Our target is a Bet v I/Major latex protein domain-containing protein from Poales, with this sequence: MEGSLCHEFQTDLPASDVWEVYGSLALGELVPQLLPQVLSKVELVEGDGGAGTVLRVTFPPTGTSGPASYKEKFTVIDNEKYIKEATVIEGGFLDLGFQKYIVRLEIVRQEDGTTIIK

We start from a 93-residue minibinder: GPKTPEEISIEALEELLKKYPNSKTTRKRLEIAKSGDFEGKFKVKEFSKEDGDSKEEKILALIVLFTLMRMYAYYNILKGDAPNSSYRYERNN

Here is the predicted structure of the unmutated complex.
């Protein structure tokens, strides 16, 4: 069985300002600080934030079944088109019987100067 | 038992609002989270051509929402409910 999920957000920030965070290591550094109840830790395993970067993401303890952590690899980082894909390469959904799990992010500049994150 | 995605969302936005108590963006998103329309939180076409909030406040609110959306997608994908393009997955069933 194969599927996907799509989301959109809008902001009046310029696309370059949004990409400065989402297209770099800054996103992974900030999430555990802002949302320790969602992600306990994000560690840089390999790379510098560009394509090929590997992160280890650790979930907070739940006391129940579920993956403790996963590794994701930045399989696409396109700094010109503001496209990022992160692919789970170990743990997480793969431990739950998934063969593939990829998160795609695209930052789209609107004509009125606002930005859509999808 | 464990916290629901809704409870986690409310707590996260409340914590952010403590750091930035005048953030209109965060306050509005907290209202939506409390309304119980969780899908609306992640398809919000909230136009935030908003004076008053700093760049930092807007960026942090976006990070929180993006992370909560990924968490919500995680739960929905596990239930077999998720359709389409931001998250591509393949399951053996």
């Amino acid at each position: 069985m194969e599927g996907s999920l799509c989301h959109e957000f809008q902001t009046d920030l310029p696309a370059s300002d949004v990409w400065e965070v989402y297209g770099s290591l800054a996103l992974g550094e900030l999430v555990p600080q802002l949302l320790p109840q969602v992600l306990s830790k994000v560690e840089l395993v390999e790379g510098d934030g560009g394509a090929g970067t590997v992160l280890r993401v650790t979930f907070p303890p739940t006391g129940t079944s579920g993956p403790a952590s996963y590794k994701e690899k930045f399989t696409v980082i396109d700094n010109e088109k503001y496209i990022k894909e992160a692919t789970v390469i170990e743990g997480g959904f793969l431990d739950l019987g998934f063969q593939k799990y990829i998160v795609r992010l695209e930052i789209v500049r609107q004509e009125d100067g606002t930005t859509i994150i999808k | 038992g464990p916290k629901t995605p809704e409870e986690i969302s409310i707590e996260a936005l409340e914590e952010l609002l403590k750091k930035y108590p005048n953030s209109k963006t965060t306050r509005k998103r907290l209202e939506i989270a409390k309304s119980g329309d969780f899908e609306g939180k992640f398809k919000v076409k909230e136009f935030s051509k908003e004076d008053g909030d700093s760049k930092e406040e807007k960026i942090l609110a976006l990070i929180v929402l993006f992370t909560l959306m990924r968490m919500y997608a995680y739960y929905n994908i596990l239930k077999g409910d998720a359709p389409n393009s931001s998250y591509r997955y393949e399951r053996n069933n």

The site has a helical side, including target V21, L27, L30, L34 and L35, and a sheet side, including target F9, T11 and Q99 to L105. The binder lays its fourth helix across both and pairs its only strand with the target's sheet. Every structure here comes from a model, and every effect on binding is predicted from those structures, not measured.

## Variant 1: K58T/Y89S

With K58T/Y89S included, the binder is predicted to fall far below the parent sequence, our best design so far. In the parent, binder K58 on helix 4 forms a salt bridge with target D12, while Y89 on the strand rests against target F98 and Y101. The variant has no reliable docked structure. Losing either the charge or the aromatic ring could be responsible, and we keep neither mutation.

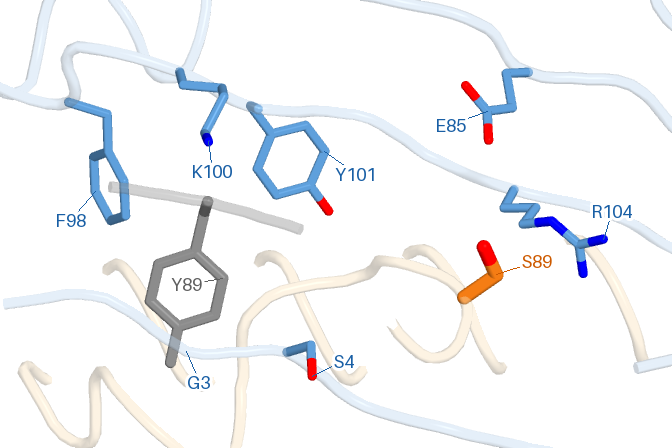
Y89S is overlaid on the earlier pose near target F98, K100 and Y101, with the old side chain gray, the new one orange and target residues blue. Each close-up shows one of several predicted models, with close polar atoms joined by dashes; the discussion ignores those that don't recur across predictions.

## Variant 2: R88T/E90V

We compare R88T/E90V with the parent sequence, and predicted binding is about equal. Binder T88 gives up arginine's salt bridge to target E85, but both positions keep their backbone hydrogen bonds, to target I102 and to Q99 and K100. Threonine and valine suit strands, and the pairing probably matters more than these charges. The parent stays.

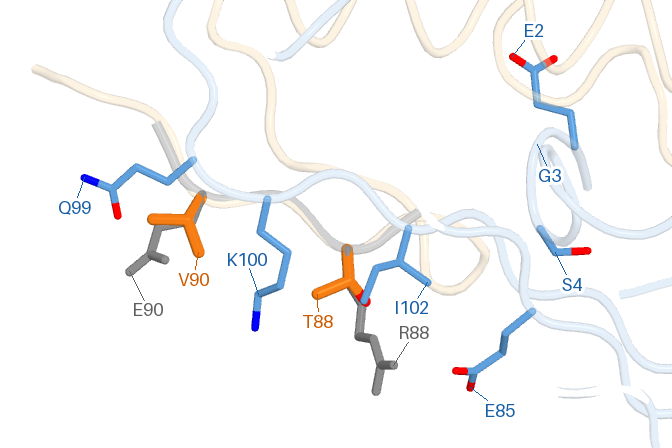
R88T and E90V are shown with target E85, Q99, K100 and I102.

## Variant 3: V44P/P83A

Given V44P/P83A, the model expects weaker binding. Both lie in binder loops. P44 settles more closely against target Q10, A83 loses proline's faint touch on target S4 and L5, and binder L78 leaves target L96. These small shifts explain little, though moving prolines may alter the loops' shapes. We drop both.

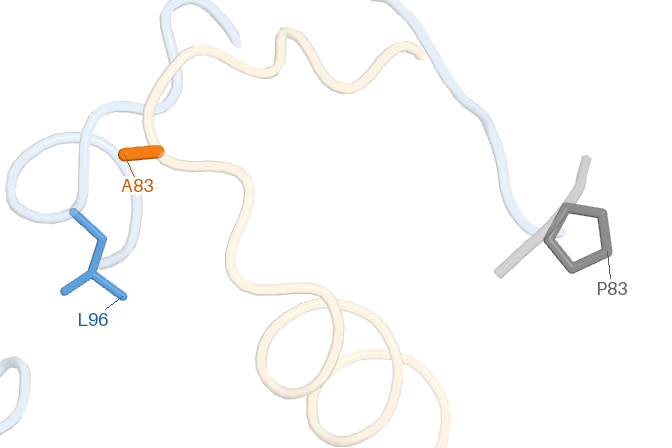
P83A is shown with target L96, the old binder overlaid on the new pose.

## Variant 4: I8V/R88Q

For I8V/R88Q, the affinity prediction is a decline. Binder V8, on helix 1, sits against target Q37, whereas isoleucine grazed Q37 and V38. Q88 keeps its backbone bond to target I102 but loses the salt bridge to E85. T88 lost that bridge without apparent cost, so the bridge alone is a poor explanation. Neither mutation is kept.

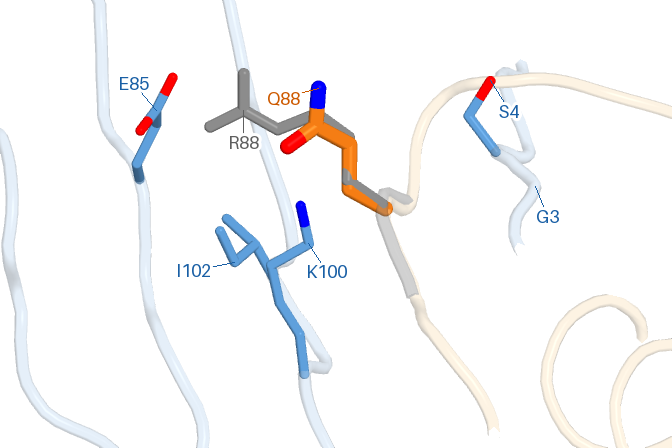
R88Q is shown with target E85, K100 and I102.

## Variant 5: L65M/L78I

With L65M/L78I in place, the binder is expected to track the parent sequence closely. On helix 4, M65 covers target F9 as leucine did. I78 loses target F93 and only brushes L96, but binder I77 and S85 pick up contacts around target L5 and C6. The gains may offset the losses, and the parent stands.

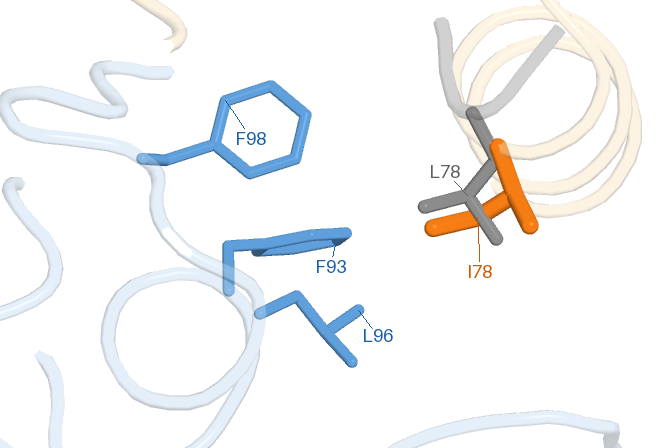
L78I is shown with target F93, L96 and F98.

## Variant 6: Y74N/Y89W

Set against the parent sequence, Y74N/Y89W is predicted to bind equally well. Binder N74, on helix 4, still meets target F93 and adds a hydrogen bond to Y101. W89 lies against target F98 and Y101 as tyrosine did, suggesting that this aromatic patch accepts either ring. We stay with the parent.

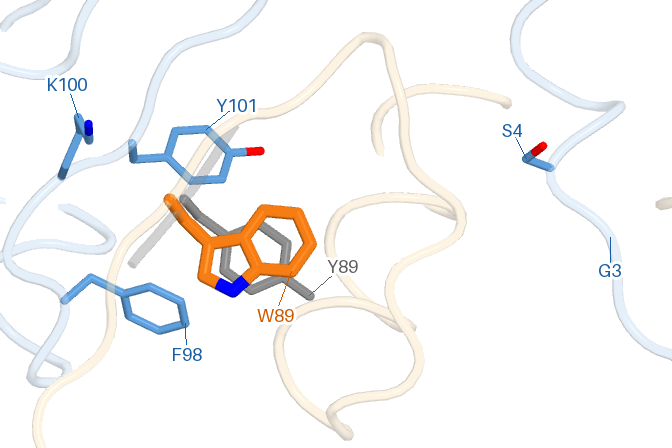
Y89W is shown with target F98, K100 and Y101.

## Variant 7: V64I/M69R

Given V64I/M69R, the model expects improved binding. Both are on helix 4. Binder I64 keeps valine's contact with target L34 but not L35. R69 lies along target H7 and F9, like methionine, and adds a hydrogen bond to the H7 backbone. Arginine plausibly suits this strand because it offers a greasy stem and a polar tip, although we cannot divide the credit. This becomes the parent sequence.

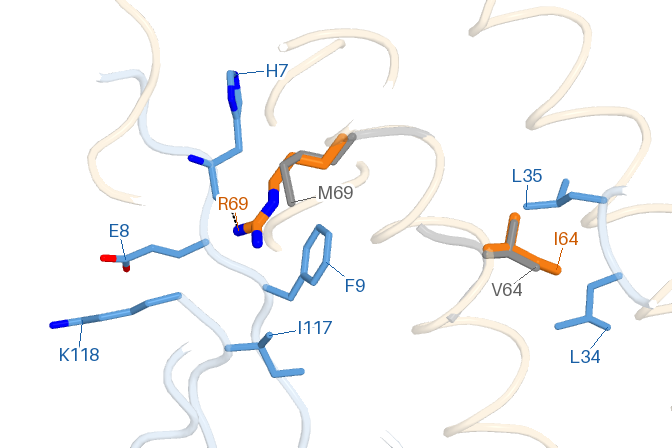
V64I and M69R are shown with target H7, F9, L34 and L35.

## Variant 8: L62I/N84S

For L62I/N84S, predicted affinity shows no real departure from the new parent. Binder I62, on helix 4, keeps target T11 and I117 and now meets Y22 through packing instead of a backbone hydrogen bond. In the loop, S84 only skims target H7, and asparagine was hardly more engaged. Similar nonpolar bulk seems sufficient at 62. Neither is adopted here.

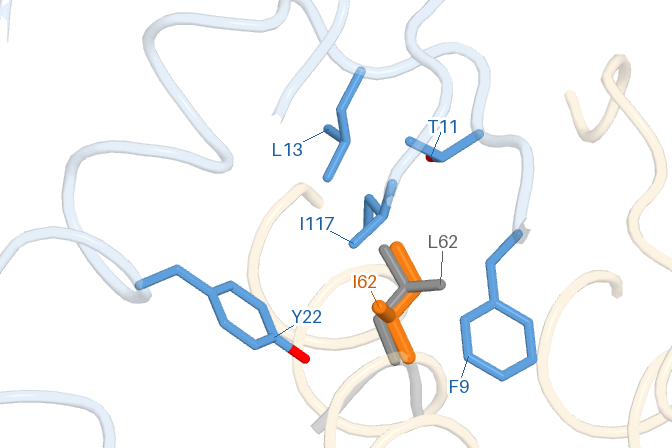
L62I is shown with target T11, Y22 and I117.

## Variant 9: R29K/I64W

As long as it carries R29K/I64W, the binder is predicted to bind far more weakly, and the model cannot place it reliably. In the parent, binder R29 on helix 2 just reaches target Q10, while I64 sits against target L34. Crowding by the much larger tryptophan seems likelier than harm from the conservative lysine, but neither is tested alone. We discard both.

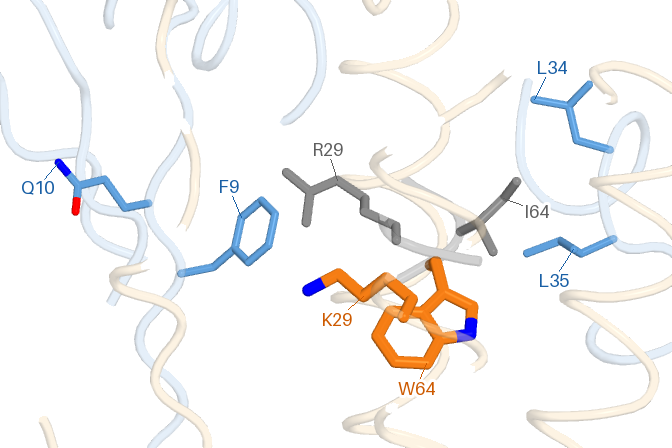
R29K and I64W are shown with target F9, Q10, L34 and L35.

## Variant 10: I63N/I64V

We weigh I63N/I64V against the parent sequence, and predicted binding is far worse, again without a dependable pose. Binder I63 normally nestles among target L27, L30 and L34. Valine at 64 already docked in the starting design, so suspicion falls on asparagine, whose amide would give up water for leucines that offer it no side-chain hydrogen bonds. The parent remains.

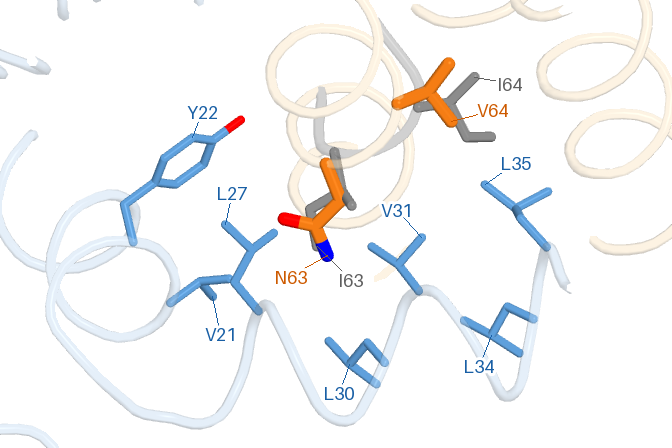
I63N and I64V are shown with target L27, L30, L34 and L35.

## Variant 11: A82M/N84Q

Given A82M/N84Q, the model expects essentially unaltered binding. In the loop before the binder's strand, M82 brushes target L5, where alanine had no lasting contact, and Q84 gains a hydrogen bond with target H7 involving the backbone. Meanwhile binder T67 loses target V38 and R69 loses F9. The changes may cancel, and we keep the parent.

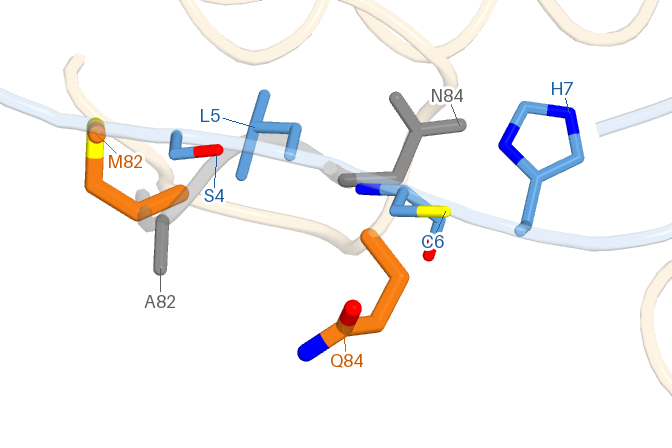
A82M and N84Q are shown with target L5, C6 and H7.

## Variant 12: K3R/I63L

For K3R/I63L, predicted affinity drops below that of the parent sequence. Near the binder's N-terminus, R3 loses lysine's light touch on target Q37. L63 keeps target L27 and L30 but trades L34 for V31, and binder L78 loses target F93. The leucine cluster may prefer isoleucine's shape, though K3R could contribute. Both are dropped.

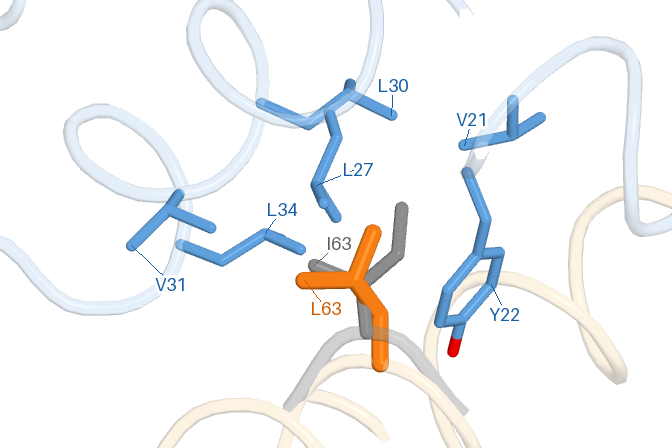
I63L is shown with target L27, L30, V31 and L34.

## Variant 13: L65Q/R69K

With L65Q/R69K included, the binder is expected to match the parent sequence. Binder Q65 still covers target F9, and K69 lies along H7 and F9 without arginine's hydrogen bond. That bond therefore looks dispensable, at least in this pair, and long polar side chains seem able to pack here through their stems. The parent is unchanged.

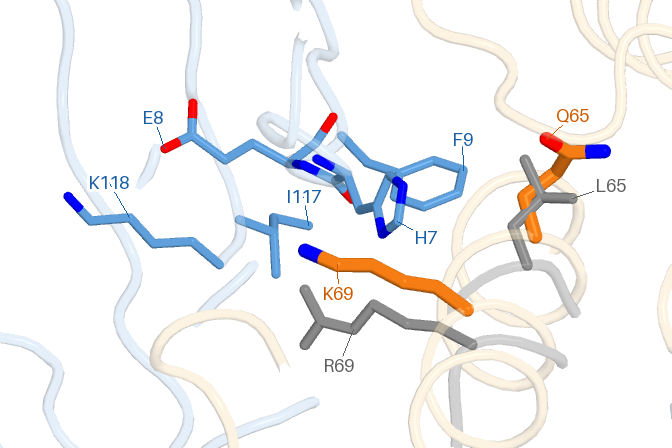
L65Q and R69K are shown with target H7, E8 and F9.

## Variant 14: M71Y/G80W

Compared with the parent sequence, M71Y/G80W comes out level in predicted binding. Binder Y71, on helix 4, gives up methionine's contact with target V38 and only grazes target Y70. W80 brushes target G3 to L5, where glycine had no stable contact. Binder S86, Y87 and Y89 gain backbone bonds to that same stretch, perhaps compensating. We carry neither mutation forward.

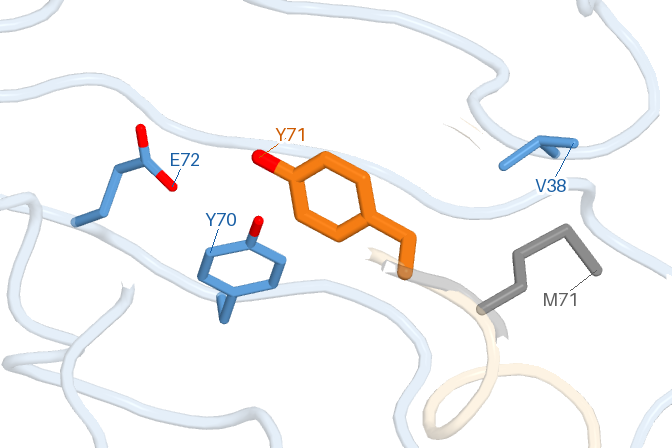
M71Y is shown with target V38, Y70 and E72.

## Variant 15: R70Q/N84S

Given R70Q/N84S, the model expects stronger binding. On helix 4, binder R70 had a salt bridge to target E72 and a hydrogen bond to target Y70, whereas Q70 merely grazes V103. S84 stays peripheral. Elsewhere, binder S48 gains a hydrogen bond to target D12, and L62 reaches F9. N84S made no difference alongside L62I, which hints at R70Q: perhaps arginine's bulk or burial costs more than its bonds repay. This is our new parent sequence.

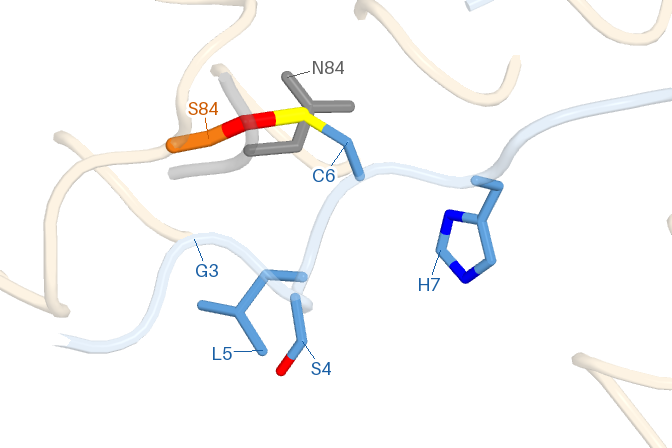
N84S is shown with target G3, L5, C6 and H7.

## Variant 16: Q70R/E90V

For Q70R/E90V, the affinity prediction is a decline. The restored binder R70 only skims target Y70 and V103, without its former salt bridge. V90 keeps the strand pairing but loses glutamate's hydrogen bond to target Q99 and salt bridge to K100. Since E90V was tolerated alongside R88T, this supports glutamine at 70, although glutamate has more to lose in this parent. We keep Q70 and E90.

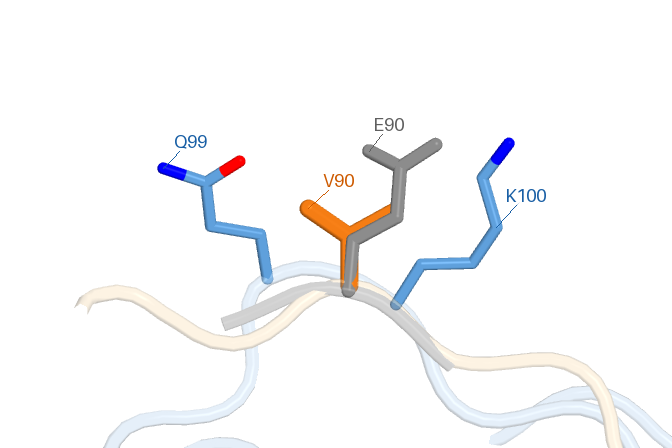
E90V is shown with target Q99 and K100.

## Variant 17: A82P/P83V

With A82P/P83V in place, the binder is predicted to outbind the parent sequence. These loop residues only brush the target's N-terminus, before and after. Farther away, binder A12, I64 and Y87 gain packing against target L35, L34 and Y101 respectively, while S48 loses its bonds to D12. Shifting the proline may help the loop seat the helix and strand, since local contacts explain little. We keep both.

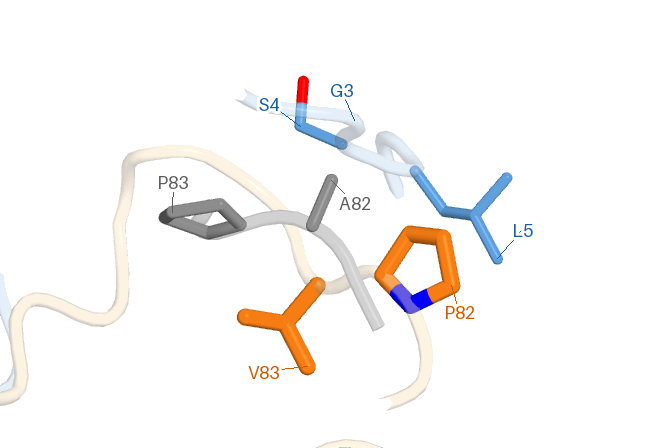
A82P and P83V are shown with target G3, S4 and L5, the old binder overlaid on the new pose.

## What this target wants

The best design overall carries V64I/M69R/R70Q/A82P/P83V/N84S and is predicted to bind far better than the start, with a confidently modelled interface: GPKTPEEISIEALEELLKKYPNSKTTRKRLEIAKSGDFEGKFKVKEFSKEDGDSKEEKILALIILFTLRQMYAYYNILKGDPVSSSYRYERNN

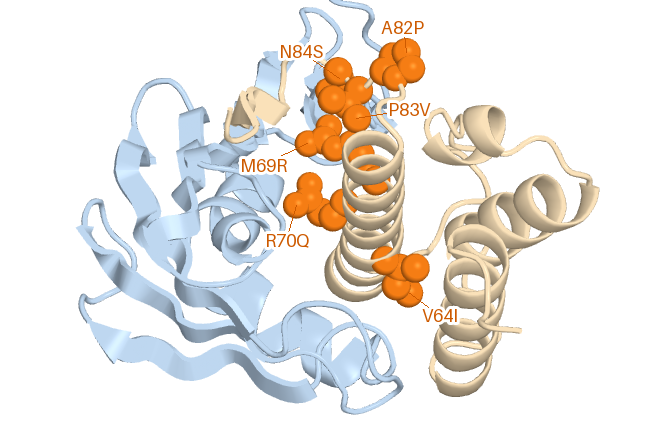
The final complex shows the target in pale blue and the binder in pale orange, with side chains that differ from the start as orange spheres.

The predictions favor a nonpolar face on helix 4, with binder I59, L60, I63 and I64 against the target's helical side, and L62 and F66 reaching target F9 and Y22. At binder 65 and 69, they accept long side chains, even polar ones, that can lie across F9. They also favor a strand paired with the target's backbone from G97 to R104, an aromatic at binder 89 beside target F98 and Y101, and binder K58 opposite target D12.

Because mutations come in pairs, individual preferences remain inferences. The models lean toward glutamine over arginine at binder 70, and toward proline followed by valine at 82 and 83. They caution against a polar residue at 63, a bulky ring at 64, and stripping the charge at 58 together with the ring at 89. An extra salt bridge or hydrogen bond does not by itself ensure better predicted binding.